Scientist: This site on BamD, an outer membrane protein assembly factor from Cytophagales, mixes aromatic rings with acidic and basic side chains, mostly on helices. How does a nanobody cover the rings without burying a charge unpaired?

The target sequence is MMALFISSCSNFKKIEKNEDWRVKYEAALNYYNKKDYYRAAILFEQIRPIVRGLPEGEKVEFYLAYCQYNERTYLLASNQFRVL

The starting nanobody is QVQLVESGGGVVQPGRSLRLSCAASGSTSRIQLMGWYRQAPGKQRELVASIRIKSGSTNYADSVKGRFTISRDNSKNTMYLQMNSLKPEDTAVYYCYALSFPDPDSPDPLLDDYWGQGTQVTVSS

Backbone model:
Amino acid sequence: MMALFISSCSNFKKIEKNEDWRVKYEAALNYYNKKDYYRAAILFEQIRPIVRGLPEGEKVEFYLAYCQYNERTYLLASNQFRVL
Amino acid sequence: QVQLVESGGGVVQPGRSLRLSCAASGSTSRIQLMGWYRQAPGKQRELVASIRIKSGSTNYADSVKGRFTISRDNSKNTMYLQMNSLKPEDTAVYYCYALSFPDPDSPDPLLDDYWGQGTQVTVSS
């Protein structure tokens, strides 16, 4: 029951407003683990300039690239169905 | 698991050079990036240089561009940092770093990072 409140849409908006990049990073990892690449990418993009030069910065670059790849692959598959 | 062992640190005069080495062993086939971080007393650990394994593309902190060169010997799983024109502000503990894709059999999709124990570099007159 408590886990459901952690993943709610209103919780995402609270996380986006948070100024602490560490809160955003941990939330982004949680979304990434659940394959919510859209929300993960939003948070990773927001913290990207802040974590540059930190070890988390290298991880963010890889995670963000993977999120974007998965979103792009979805868009390409969606476009293929339009030809039918 | 990955183990990282650094060597080559020491005490040198300003303007001199040092070469750091990092030997990687264990489950090294999924390593995607290797690099060097440094931490001076009272400061946060910061990126010095990194190299992406597949592409060979490098990234350097602005403070070391033109003076430091990161390189890698694929056959030995060894990474190097050539440090030229050393300055007192380069004094720090230097840590080898590796970033690895998870084991494909693991349920955890997160990247694994690994650190060496660090090697001291001291630049003083």

Colleague: Every structure and outcome here is computed, not measured. Numbering runs sequentially along each chain, with no antibody scheme. Each variant is built on and compared with the reference, the best design so far.

Scientist: In CDR2, binder R52 rests against target F62. What does R52→W do?

Colleague: It is expected to reduce affinity. Tryptophan lies against the same ring and finds no new partner, so the extra bulk apparently buys nothing. R52 stays.

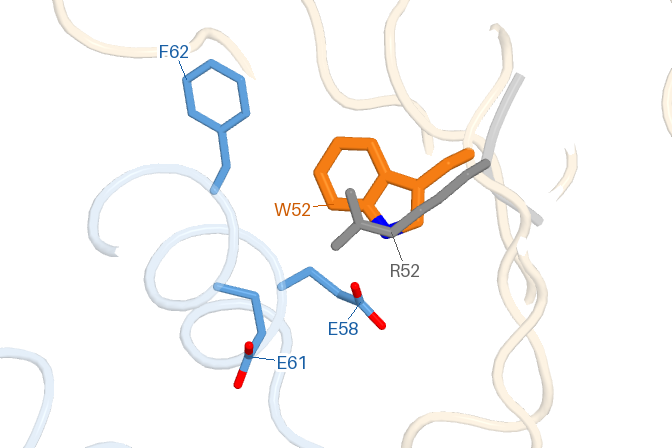
R52→W near target E58, E61 and F62, with the old side chain gray, the new one orange and target residues blue. Each close-up shows one of several predicted models, with close polar atoms joined by dashes; only those that persist from model to model count as bonds in the text.

Scientist: And F101→L in CDR3, where the phenylalanine only grazes target F62?

Colleague: That is a better predicted binder and becomes the reference. The leucine makes no consistent target contact, so the contacts leave the gain unexplained.

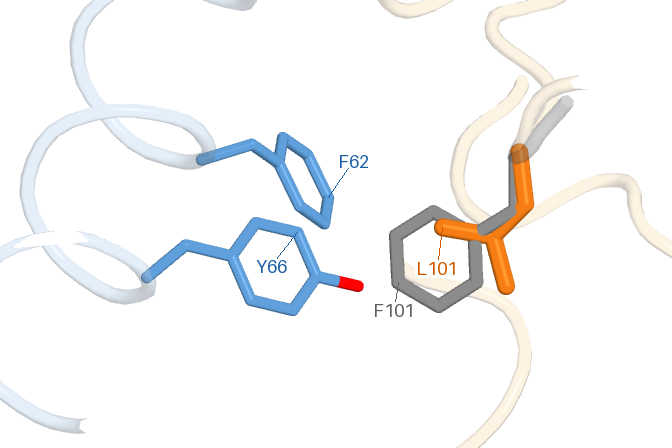
F101→L near target F62 and Y66.

Scientist: L33, in CDR1, sits against target E58 and F62, while R52 now just brushes target E61 and F62. What about L33→I with R52→Y?

Colleague: Predicted affinity falls sharply. Both new residues touch target F62, but position 33 loses target E58. That loss or the tyrosine's bulk could be responsible.

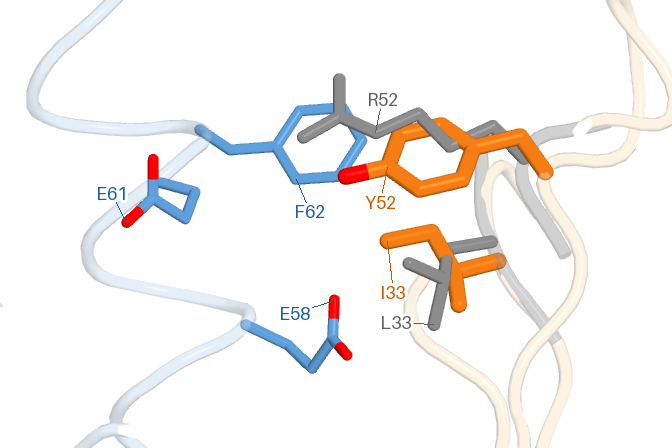
L33→I and R52→Y near target E58, E61 and F62.

Scientist: In CDR3, D108 skims target N33, and P109 lies against target Y32 and N33. How do D108→E and P109→L fare?

Colleague: They make a poorer predicted binder. The glutamate still only skims target N33, while the leucine meets target Y32 and K35. Losing proline may loosen the loop, though the two replacements cannot be separated.

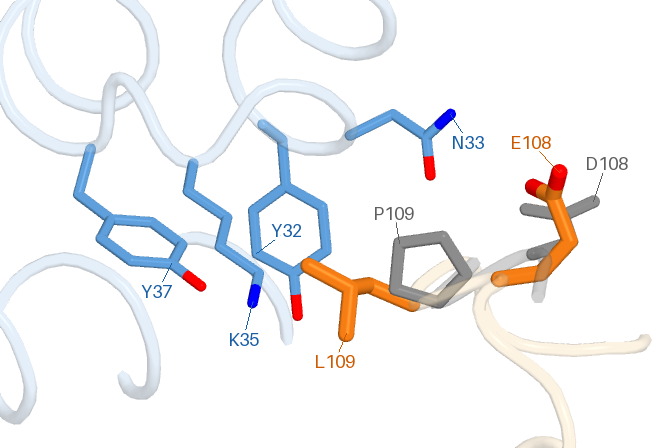
D108→E and P109→L near target Y32, N33, K35 and Y37.

Scientist: S50, in CDR2, hydrogen-bonds to target E58. Suppose we take S50→Y?

Colleague: It is expected to reduce affinity greatly, and no reliable binding arrangement emerges. Tyrosine keeps a hydroxyl, but on a large ring that probably cannot fit here.

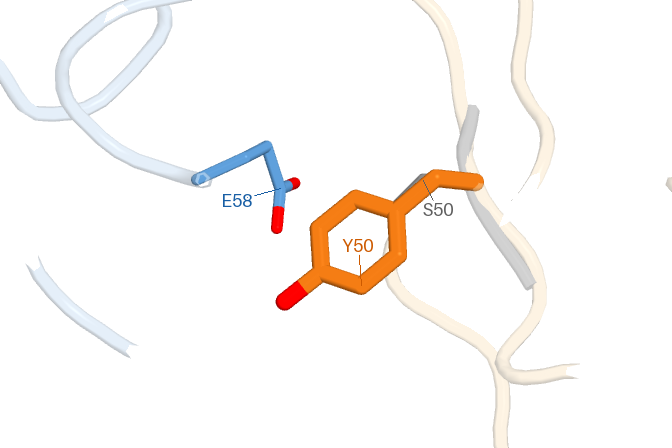
S50→Y beside target E58, with the variant overlaid on the earlier design's pose.

Scientist: What of Y97→R with D108→P? Both old CDR3 residues make only glancing contact, Y97 with target P55 and K59, D108 with target N33.

Colleague: The pair is expected to enhance affinity and becomes the reference. R97 lies against target P55 and hydrogen-bonds to its backbone, despite the like charge of target K59 nearby. P108 nestles among target Y32, N33, K35, Y37 and Y66.

The interface also shifts. Binder N59 gains a hydrogen bond to target E58, while P109 gains a backbone bond to target Y32 and contact with target F62. Binder Q32 and L33 leave that ring, and binder Y37 leaves target L54. Proline plausibly stiffens the loop and suits the tyrosines, but either replacement could contribute.

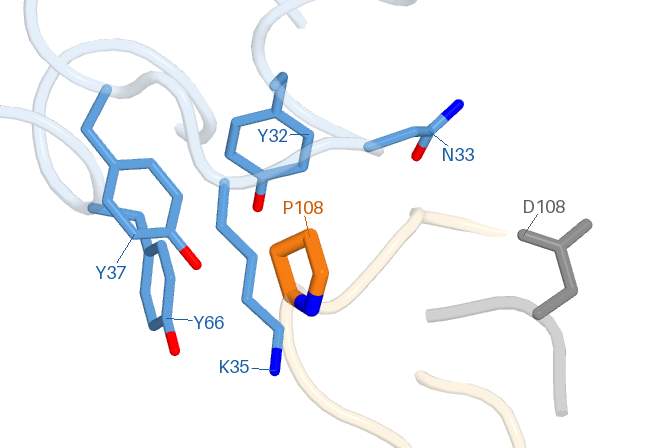
D108→P among target Y32, N33, K35, Y37 and Y66, with the old binder overlaid on the new pose.

Scientist: P109 now bonds to target Y32 and touches target F62 and Y66. L111 covers target K59, F62 and Y63, with a backbone hydrogen bond to the last. What follows from P109→G and L111→K?

Colleague: A much poorer predicted binder, which the prediction cannot place with confidence. Glycine removes packing surface and lysine brings a positive charge toward target K59, so both are suspect.

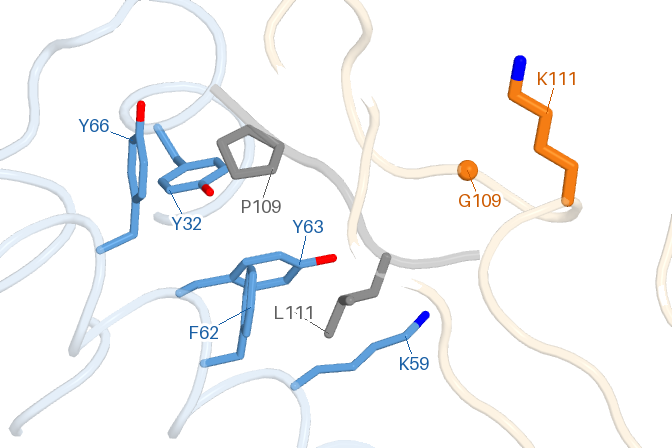
P109→G and L111→K near target Y32, K59, F62, Y63 and Y66, overlaid on the earlier design's pose.

Scientist: L33 touches target E58, and L99 in CDR3 touches target K59. How about L33→R with L99→W?

Colleague: That is expected to reduce affinity substantially. R33 forms a salt bridge with target E58, W99 moves against the same glutamate, and binder R45 reaches target P55. But binder S50 and N59 lose their hydrogen bonds to the glutamate, suggesting that the larger side chains crowd out its existing partners.

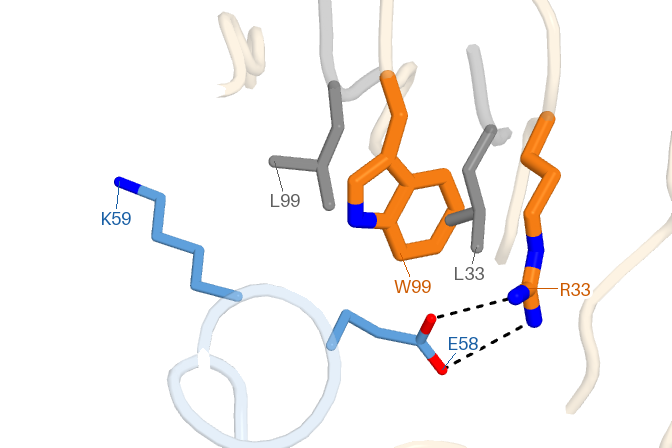
L33→R and L99→W near target E58 and K59.

Scientist: Then L99→D with L110→V? L99 leans on target K59, and L110 on target Y32 and Y63.

Colleague: Expected affinity drops steeply, with no dependable docking. Aspartate might seem to suit lysine, but it may be poorly solvated where leucine met the hydrocarbon stem. The shorter valine complicates that reading.

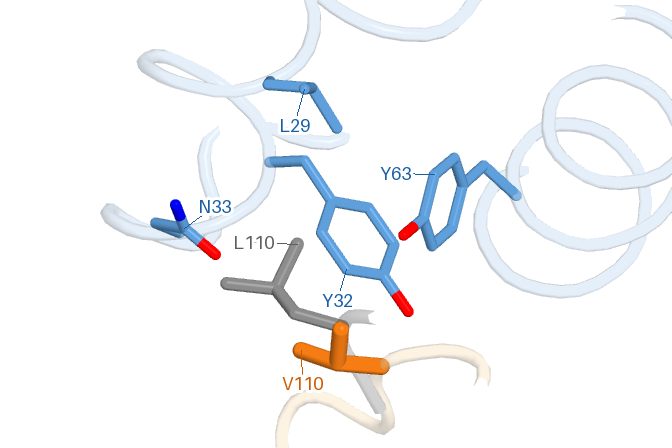
L110→V near target L29, Y32, N33 and Y63.

Scientist: R97 bonds to the backbone of target P55, and D113 in CDR3 forms a salt bridge with target K59. What happens with R97→Y and D113→L?

Colleague: The variant is a far poorer predicted binder. Both interactions vanish, leaving only faint contacts from the new residues. Framework Y37 gains a bond to target L54, but framework L47 loses target G53, and S50 loses its bond to target E58. Removing both polar links probably lets the nanobody shift.

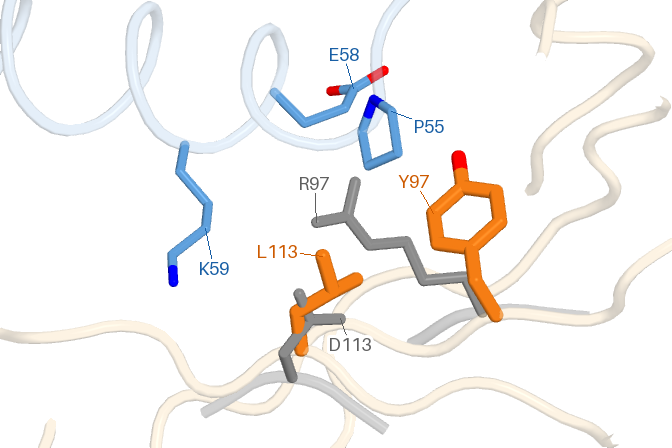
R97→Y and D113→L near target P55, E58 and K59.

Scientist: And R97→Y with L101→F, restoring two starting residues? R97 holds target P55, and L101 by now touches target F62.

Colleague: This is expected to reduce affinity. Both new rings keep those neighbours, and binder Y37 regains target L54. However, the backbone bond to target P55 goes, as do the bonds from binder S50 and N59 to target E58. Arginine may help seat the nanobody, although position 101 changes too.

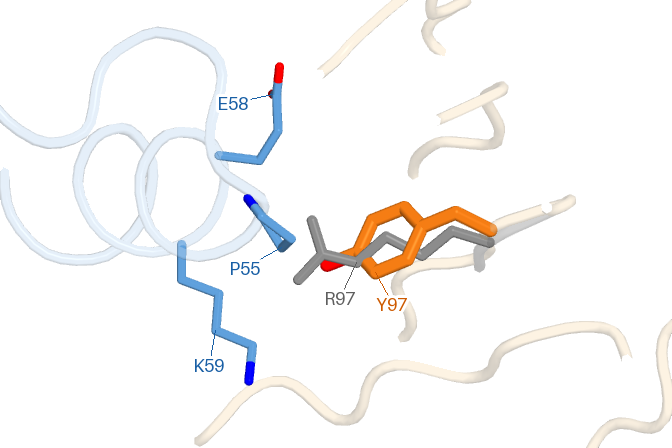
R97→Y near target P55, E58 and K59.

Scientist: Consider L33→N with P108→S. L33 meets target E58, and P108 sits among target Y32, N33, K35, Y37 and Y66.

Colleague: The result is a much poorer predicted binder with an uncertain placement. Small polar residues replace nonpolar ones at separate spots, presumably weakening packing at one or both.

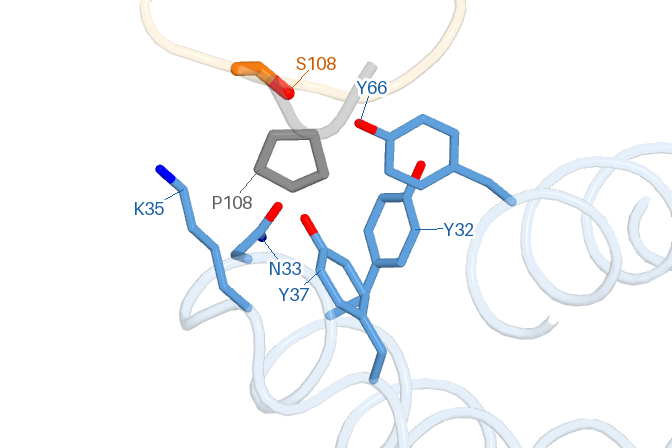
P108→S among target Y32, N33, K35, Y37 and Y66, overlaid on the earlier design's pose.

Scientist: What about L33→H, again beside target E58, with P109→M, where proline engages target Y32, F62 and Y66?

Colleague: Together they are expected to reduce affinity severely, and no trustworthy complex forms. Histidine may fit badly, or flexible methionine may poorly replace a ring.

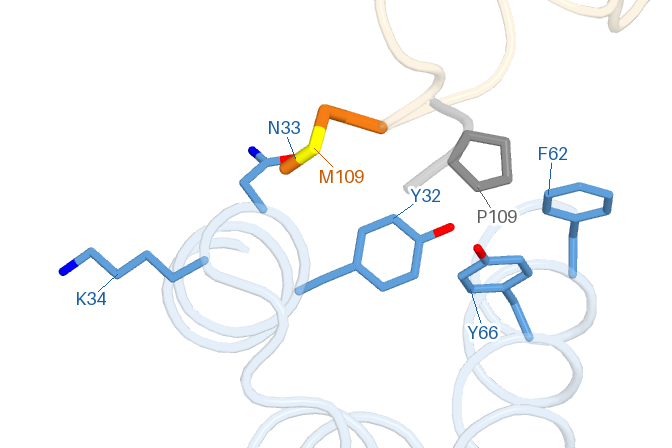
P109→M near target Y32, N33, K34, F62 and Y66, overlaid on the earlier design's pose.

Scientist: And P109→K alone, against those same aromatic residues?

Colleague: It is a poorer predicted binder. Lysine merely grazes target Y32, losing the backbone bond and the other rings, and binder D113 no longer packs against target K59. A flexible, charged side chain seems ill suited to this aromatic patch.

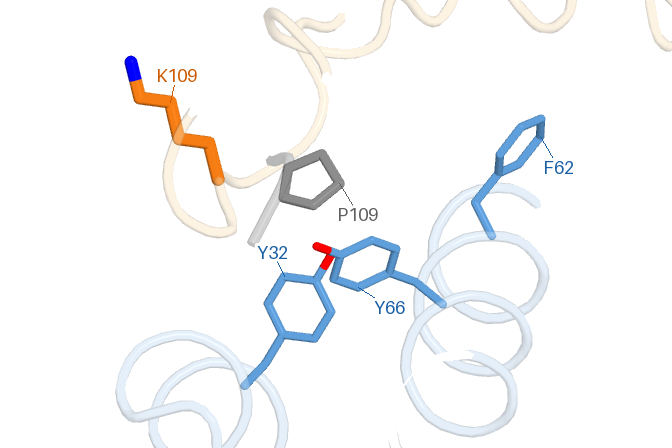
P109→K near target Y32, F62 and Y66.

Scientist: S50 bonds to target E58, and L110 lies against target Y32 and Y63. What do S50→A and L110→M give?

Colleague: Predicted affinity is essentially unchanged, so the reference stands. Methionine keeps both tyrosine contacts, while alanine cannot make the hydrogen bond. Given the earlier tyrosine at 50, small size seems to matter more there than the hydroxyl.

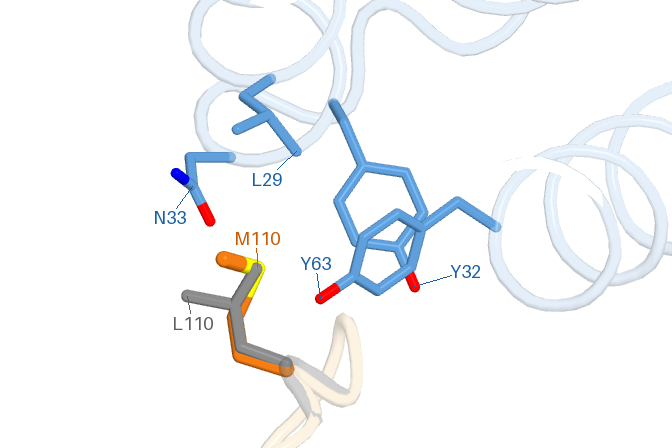
L110→M near target L29, Y32, N33 and Y63.

Scientist: How about P109→D with L110→S? The old pair covers target Y32, F62, Y63 and Y66.

Colleague: That is expected to reduce affinity considerably. Both new residues hardly reach the target. P107 moves against target Y66, and P108 gains target F62 but loses target Y32, K35 and Y37. The loop appears to slip without its nonpolar face.

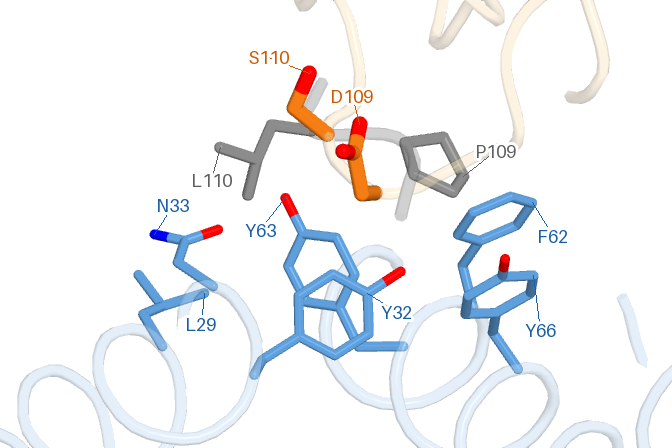
P109→D and L110→S near target Y32, F62, Y63 and Y66.

Scientist: At the same two positions, with the same partners, what about P109→F and L110→M?

Colleague: It is neither a better nor a poorer predicted binder, and is not kept. F109 preserves the backbone bond to target Y32 and contact with target F62 and Y66. M110 touches only target Y32, and P108 loses target Y66. Proline thus looks replaceable by another nonpolar ring.

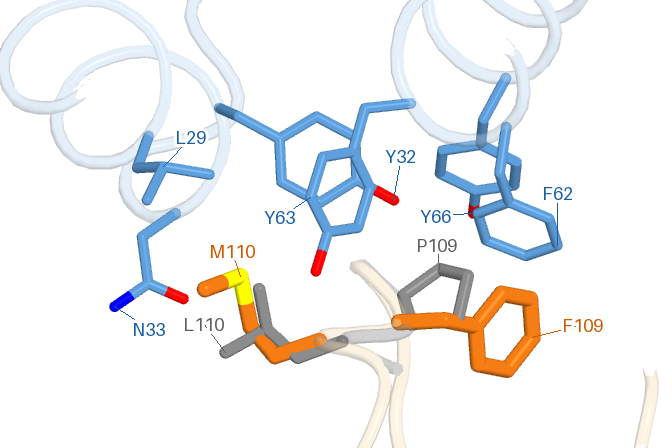
P109→F and L110→M near target Y32, F62, Y63 and Y66.

Scientist: And L33→V with L110→V, where the leucines meet target E58 and target Y32 and Y63, respectively?

Colleague: Expected affinity stays about level, and the reference remains. Both valines make only light contact, and binder N59 loses its bond to target E58. This tolerance suggests that L99→D and R52→Y were the main liabilities in their earlier pairs, though isoleucine at 33 need not behave like valine.

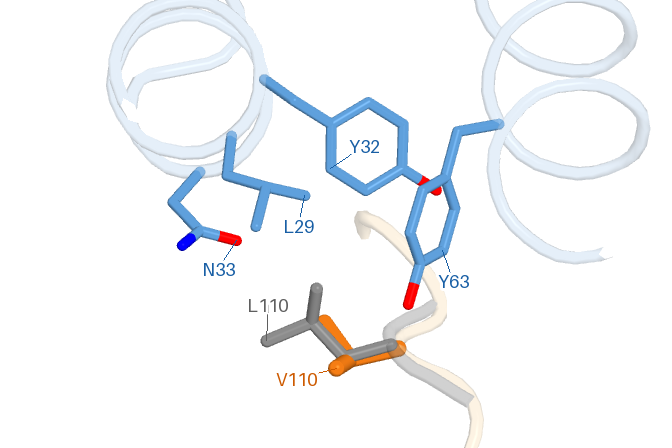
L110→V near target L29, Y32, N33 and Y63.

Scientist: In CDR3, P102 has no lasting target contact, and P107 brushes target K35 and Y66. What comes of P102→R with P107→D?

Colleague: They are expected to enhance affinity and give the new reference. D107 forms a salt bridge with target K35 and a hydrogen bond to target Y66, while R102 finds no stable partner. D113 loses packing against target K59 but keeps its salt bridge. The aspartate is the likelier contributor, though it is not tested alone.

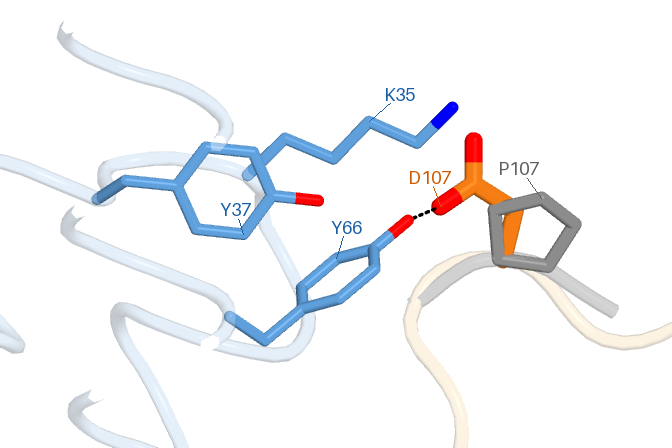
P107→D near target K35, Y37 and Y66.

Scientist: Which design is best overall?

Colleague: That one, carrying Y97→R, F101→L, P102→R, P107→D and D108→P. It is a far better predicted binder than the start, with a confidently modelled interface.

Its sequence is QVQLVESGGGVVQPGRSLRLSCAASGSTSRIQLMGWYRQAPGKQRELVASIRIKSGSTNYADSVKGRFTISRDNSKNTMYLQMNSLKPEDTAVYYCRALSLRDPDSDPPLLDDYWGQGTQVTVSS

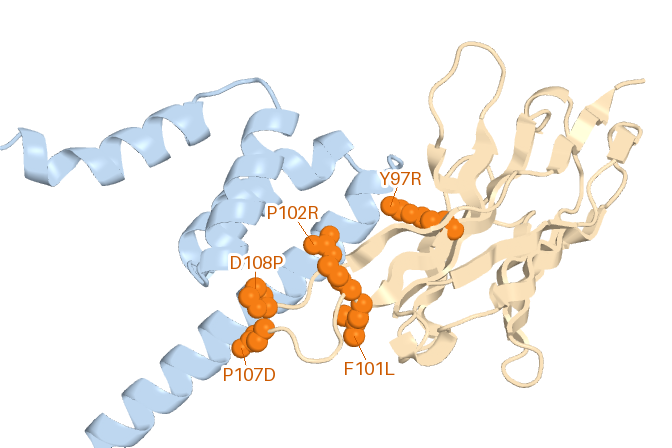
The whole final complex, with the target pale blue, the binder pale orange and side chains that differ from the start as orange spheres.

Scientist: So what does this target want?

Colleague: The predictions favor a nonpolar CDR3 stretch across target Y32, F62, Y63 and Y66: proline at 108, proline or phenylalanine at 109, leucine, methionine or valine at 110, and leucine at 111. Around it, they favor polar groups with definite partners: D107 for target K35, D113 for target K59 and R97 for the backbone of target P55.

Near target E58, they favor a small residue at binder 50, leucine or valine at 33 and leucine at 99, leaving room for binder N59 to hydrogen-bond. Framework Y37, L47 and W115 cover target G53 and P55. Because most replacements come in pairs, individual preferences remain inferences. The things to avoid appear to be bulk around target E58, large aromatics at binder 52, and charged or small polar residues in the stretch that covers the target's rings.